The target is glutathione peroxidase from Alphaproteobacteria.

Target sequence: MMNLLKFICLFFMSYFSVSSITNAKNLILADTFFEDINGNNVKLSDFPGKVLLIVNTASYCGFTKQYEGLQELTAKFSPNELSIIAIPSNDFGGQEPGNKEEIKDFCEGIYGVTFPIMSKQKVLGKDKHSFYKWIENNYGSGKLPRWNFHKYLISREGELLHSISSRVSPRSSKFIGKISTSLE

Starting minibinder sequence: MEGLTEEERAERRAERAAEKLLRKFQDLASALQENEDEDDPEADEIAELLQRLEGEAVALVMAGGSEDDYDDFYERHRDDFARVEAFLAQ

Computed backbone of the complex, before any changes:
Amino acid sequence: MMNLLKFICLFFMSYFSVSSITNAKNLILADTFFEDINGNNVKLSDFPGKVLLIVNTASYCGFTKQYEGLQELTAKFSPNELSIIAIPSNDFGGQEPGNKEEIKDFCEGIYGVTFPIMSKQKVLGKDKHSFYKWIENNYGSGKLPRWNFHKYLISREGELLHSISSRVSPRSSKFIGKISTSLE
Amino acid sequence: MEGLTEEERAERRAERAAEKLLRKFQDLASALQENEDEDDPEADEIAELLQRLEGEAVALVMAGGSEDDYDDFYERHRDDFARVEAFLAQ
């Protein structure tokens, strides 16, 4: 009785221990949280089965016309396949000084943005948002944004497919081709 | 002019100068994006220079710079603007 019960307990403990091992590299979708510009909680796991286009943004940047090209992608690609997420940040040149309401009015009011806009985040330094910590830890600091309107394509499985320079237009045929390939 | 103080006229000139400076950066950024070669190190260097210049310009606008402050900004960065514009004219 005692030896059999001890054996059964060891078996169940070993079984549970094995089942707790997960692929930590690809947990970005489950573990990444934002507050959006409206104050709602958003998780990257709220976009199941989609490729994510994640862009750090700023309202006073010369690249702000890229919002037009990004918005055009929402008509070009099915919202069931591609989700665009804007992450405002003041870290590059102090070019996002506004509060949530000012940022919302700029993006929605001037550019008619319909894709999700997060609240302002840190993208540099020790206090950067966990998404950017994940980029650095798994792909290296060379994959971090160097300026406003840096772009990441994240696979449906939560892997980084492309890290794309700020100067690359969202209207670029090469960039659009990367999206199309990512969706295959 | 009519009904405006000199202080109010100076403020309007400063606002127009700020708008012109911000539009210049939008125009330069748009021209830079026409370079579709993602592996062009010179384009990357020009992008970084343009972005640093713009950071300083935005700081001046947010601080409420005068028309003279914007003129001084152009003069301090004349060689940098010339470098950016020469690259874009290729």

All structures and binding effects described here are computed predictions, and none has been measured.

If A29H is made in the starting design, binding to the target is predicted to be poorer. Ala29, in the binder's first helix, rests against target Gly62 and Phe63, and histidine meets the same residues. The contacts alone do not explain the loss, although a ring may fit less comfortably than a methyl group so near the target backbone. The starting design remains the current lead.

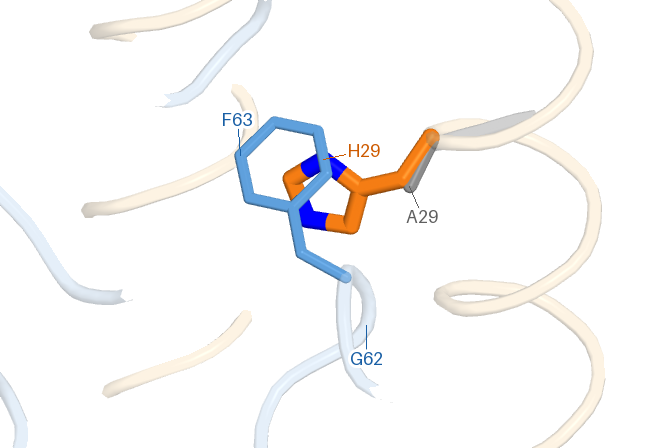
A29H beside target Gly62 and Phe63, with the old side chain in gray, the new one in orange and target residues in blue. Throughout, dashed lines are the polar contacts of just the one model drawn; a bond that most other predictions lack is treated as absent in the text.

The next step pairs E36L with E38Y, and the predicted call is reduced binding. Both lie in the loop after the binder's first helix, where position 36 only grazes the target with either side chain. Tyr38 keeps the backbone hydrogen bond to target Arg167 and the contact with Val168, and spreads over Ile164, Lys174 and Phe175, but it cannot reproduce the salt bridge from Glu38 to target Lys178. Added packing and new contacts elsewhere, including a salt bridge from binder Asp39 to target Lys174, apparently fail to compensate. Neither mutation is kept.

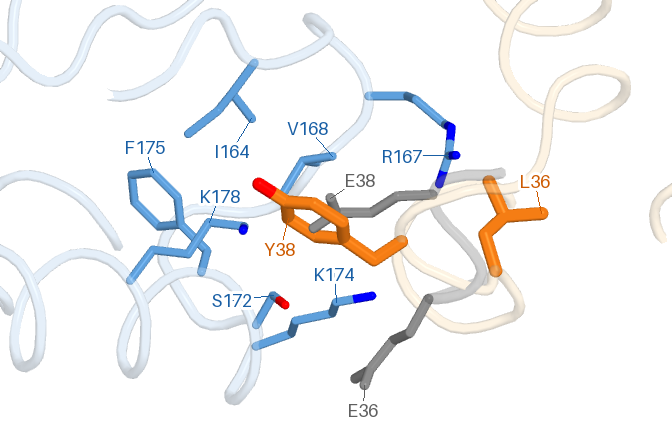
E38Y and E36L, with target residues including Arg167, Val168, Lys174 and Lys178.

Within the binder, the E54H change sharply decreases predicted affinity and is discarded. Glu54, in the second helix, lies against target Cys61 and Gln95 and hydrogen bonds to both Gln95 and the backbone of Gly62. The histidine variant cannot be placed reliably on the target, so its contacts are unknown. A shorter, stiffer side chain plausibly cannot reach the same partners.

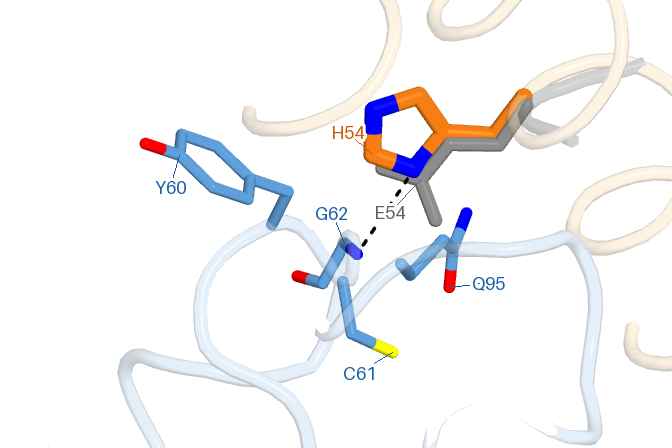
E54H with target Tyr60, Cys61, Gly62 and Gln95.

What F25W and Q26E together produce is much weaker predicted binding. Phe25 and Gln26, in the binder's first helix, only brush target Gly62, with Gln26 also near Thr64 and Lys65. The variant yields no dependable model of the complex, so the effect of the larger ring cannot be separated from that of the new charge. Both mutations are dropped.

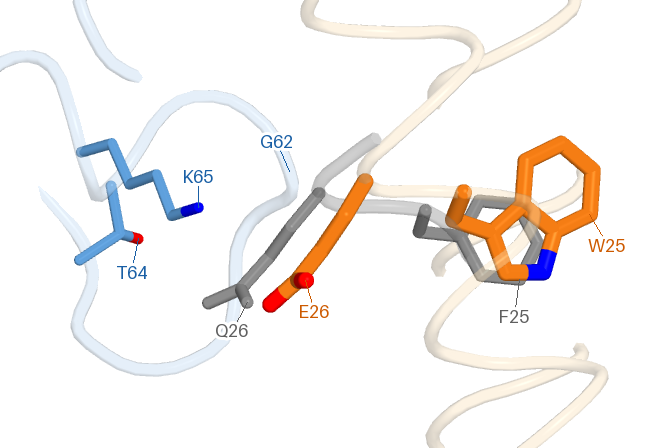
F25W and Q26E near target Gly62, Thr64 and Lys65.

The variant carrying A29Y and E36I is modelled as a worse binder than the current lead and is set aside. Tyr29 still meets target Gly62 and Phe63, while Ile36 in the loop finds no lasting partner. The surrounding interface shifts: binder Gln33 trades its hydrogen bond to target Gln66 for one to the Arg167 backbone, and binder Glu38 trades its salt bridge to target Lys178 for a hydrogen bond to Ser172. Binder Asp39 pairs with target Lys174, and binder Ala47 leaves target Arg167. Bulk at position 29 could cause this shift, though E36I may contribute.

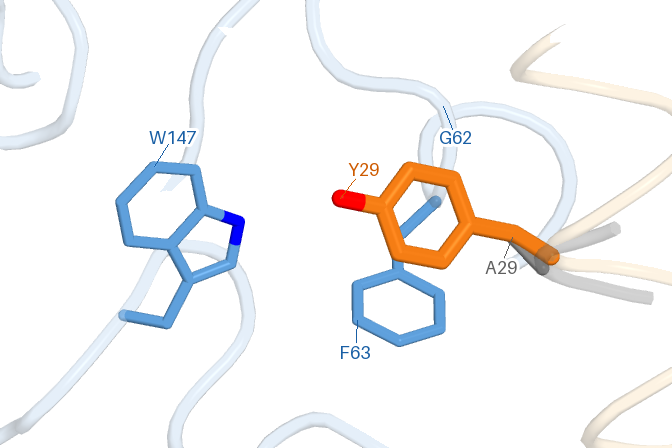
A29Y with target Gly62, Phe63 and Trp147.

If E54N and V84I are made, binding is expected to be poorer, so the current lead stands. Position 84, in the binder's third helix, has no stable contact with the target before or after. Asn54 retains the hydrogen bond to the target Gly62 backbone but loses Cys61 and Gln95, which makes this shorter, neutral side chain the likelier cause.

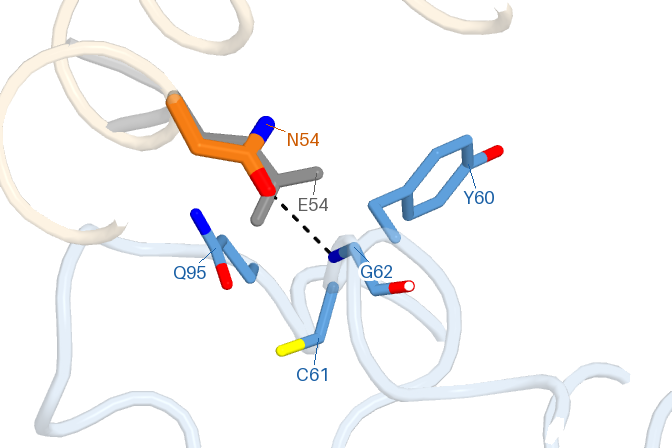
E54N with target Tyr60, Cys61, Gly62 and Gln95.

For A47F, the predicted call is enhanced binding. Ala47, in the binder's second helix, touches only target Arg167, whereas phenylalanine also reaches Phe63, Trp147 and Ser166. The ring probably fills space that alanine leaves open, burying nonpolar surface against aromatic side chains from separate target loops. The A47F design becomes the current lead.

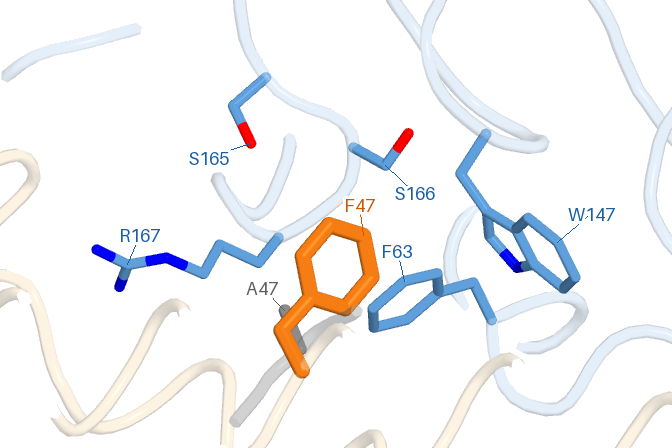
A47F among target Phe63, Trp147, Ser165, Ser166 and Arg167.

Within this binder, Q26V combined with E54N greatly decreases predicted affinity. In the current lead, Gln26 lies against target Gly62 and hydrogen bonds to Thr64, whereas Val26 contacts Lys65 instead. Asn54 bonds to the backbone of target Tyr60 and Gly62 but again gives up Cys61 and Gln95, and the salt bridge from binder Glu38 to target Lys178 also disappears. This step cannot apportion the loss between the mutations, and the pair is rejected.

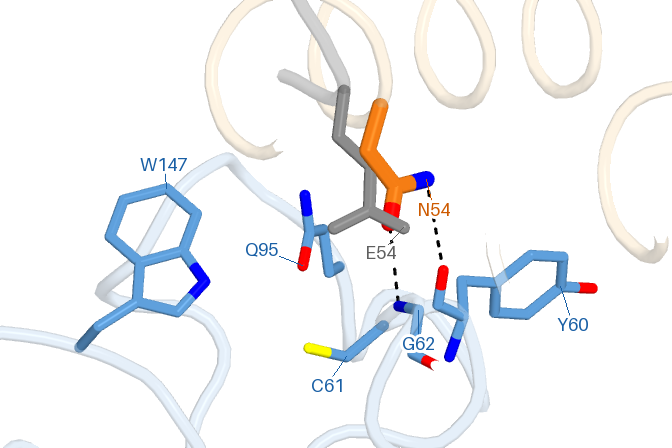
E54N with target Tyr60, Cys61, Gly62, Gln95 and Trp147.

What L22V with A43G produces is far weaker computed binding, and neither is retained. Leu22 in the binder's first helix leans on target Tyr60, while Ala43 in the second now only skims target Arg167. No trustworthy bound arrangement emerges for the variant. Valine may fall short of the tyrosine, and both replacements generally favor a helix less than the residues they displace.

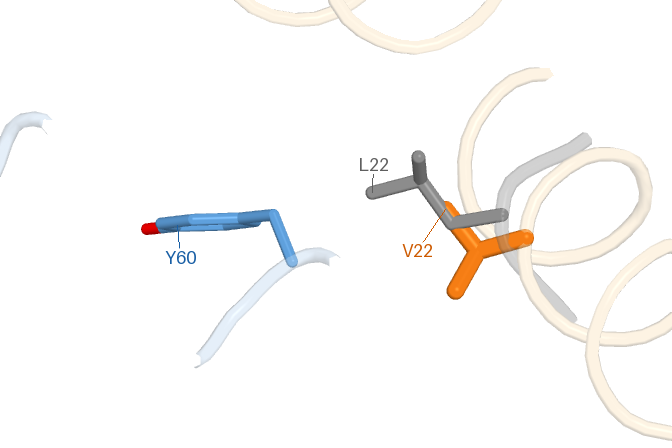
L22V beside target Tyr60.

Against this target, the D44V and V58L variant is predicted to be a much worse binder than the current lead. In the binder's second helix, Asp44 forms a salt bridge with target Arg167, and Val58 sits against target Tyr60 and Gln95. The variant's placement is uncertain, but valine cannot supply the charge pair, and leucine may crowd its neighbors. Either could account for the result, and both are dropped.

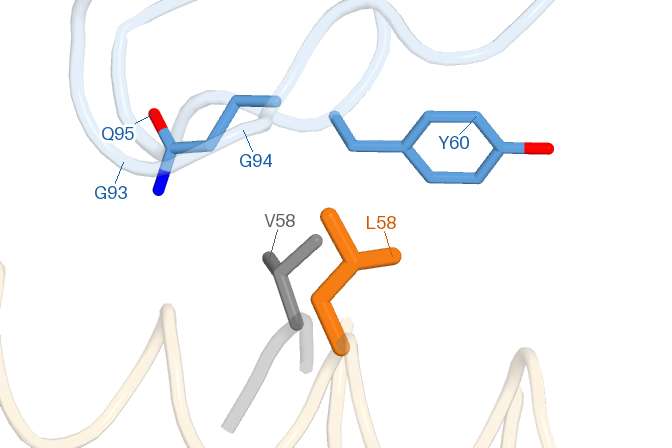
V58L with target Tyr60, Gly93, Gly94 and Gln95.

If A29H is made with Phe47 now present, predicted binding is far poorer. Histidine again contacts target Gly62 and Phe63, just as alanine does, so no lost partner explains the outcome. A tight space is a reasonable inference, since every variant with a ring at this position has fared worse. Ala29 stays.

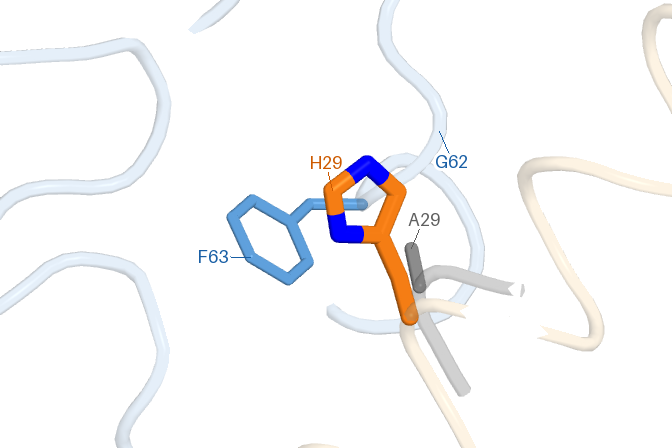
A29H beside target Gly62 and Phe63.

Another step joins Q26V to G55A, and the prediction is enhanced binding. Val26 gives up the hydrogen bond to target Thr64 but keeps Gly62 and adds contact with Lys65, perhaps along the nonpolar part of that side chain. Ala55, in the binder's second helix, only grazes target Gly93 and Gln95, as glycine does, and also brushes Trp147. It may help by steadying the helix, but neither mutation can be credited alone. Both pass into the current lead alongside A47F.

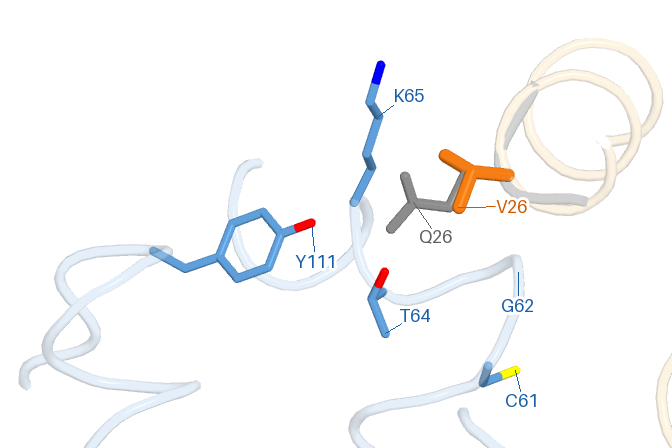
Q26V with target Cys61, Gly62, Thr64, Lys65 and Tyr111.

Within the binder, E36L and E48F together strongly decrease modelled affinity and are not adopted. Leu36 gains only a glancing contact with target Arg167. Glu48, in the second helix, forms a salt bridge with target Arg146, whereas Phe48 finds no consistent partner. The lost charge pair is the more evident explanation, although E36L has also appeared in an earlier unfavorable pair.

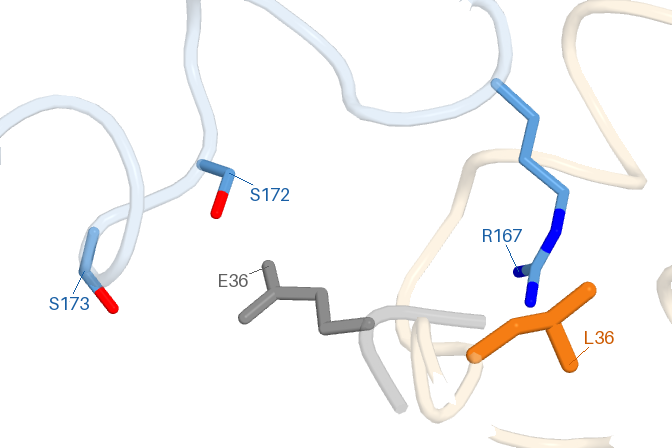
E36L near target Arg167, Ser172 and Ser173.

What E54N produces on its own is much weaker predicted binding. Asn54 preserves the hydrogen bond to the target Gly62 backbone but no longer lies against Cys61 and Gln95. This step isolates the mutation and supports the suspicion that it harmed the earlier pairs. The backbone bond appears insufficient without the reach, and perhaps the charge, of glutamate, so Glu54 remains.

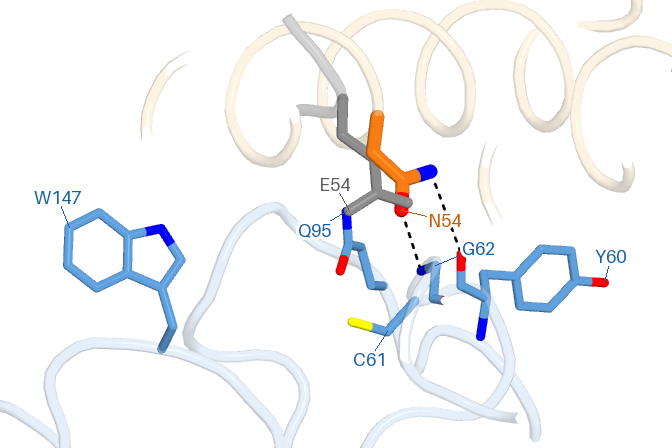
E54N among target Tyr60, Cys61, Gly62, Gln95 and Trp147.

The S30N variant is predicted to be about as good a binder as the current lead. Serine and asparagine at this position in the first helix both make only marginal contact with target Lys65, consistent with a polar exchange at the rim of the interface. Ser30 is kept.

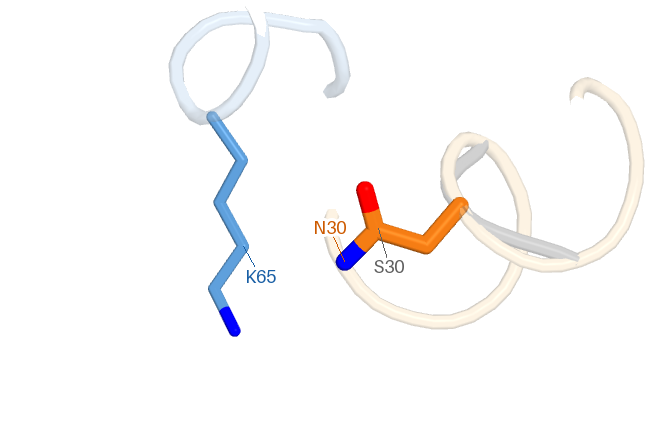
S30N beside target Lys65.

The best design overall carries Q26V, A47F and G55A. It is predicted to bind far better than the starting design, and its interface is modelled with confidence.

Final sequence: MEGLTEEERAERRAERAAEKLLRKFVDLASALQENEDEDDPEADEIFELLQRLEAEAVALVMAGGSEDDYDDFYERHRDDFARVEAFLAQ

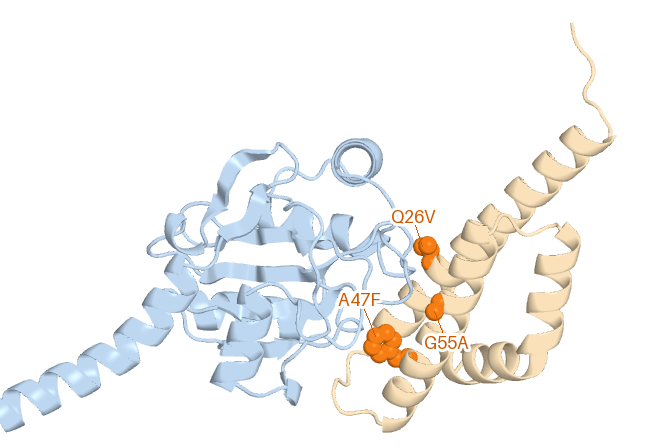
The whole final complex, with the target in pale blue, the binder in pale orange and the side chains that differ from the start as orange spheres.

The predictions favor a binder with an aromatic ring at position 47, set against target Phe63, Trp147, Ser166 and Arg167, a small side chain at position 29, and a glutamate at position 54 that reaches target Cys61, Gly62 and Gln95. Valine at 26 and alanine at 55 are favored as a pair. Around these, the best design keeps acidic residues at 38, 44 and 48 opposite target Lys178, Arg167 and Arg146, respectively, and nonpolar Leu22 and Val58 against target Tyr60 and Gln95, although the evidence for each comes from paired mutations. Binder Gln33, hydrogen bonded to target Gln66, and binder Met62, against target Tyr60 and Pro97, also belong to the interface but are never varied. The predictions disfavor rings at position 29, histidine or asparagine at 54, and combinations that exchange a salt bridge for a hydrophobic side chain, even where that side chain touches more of the target.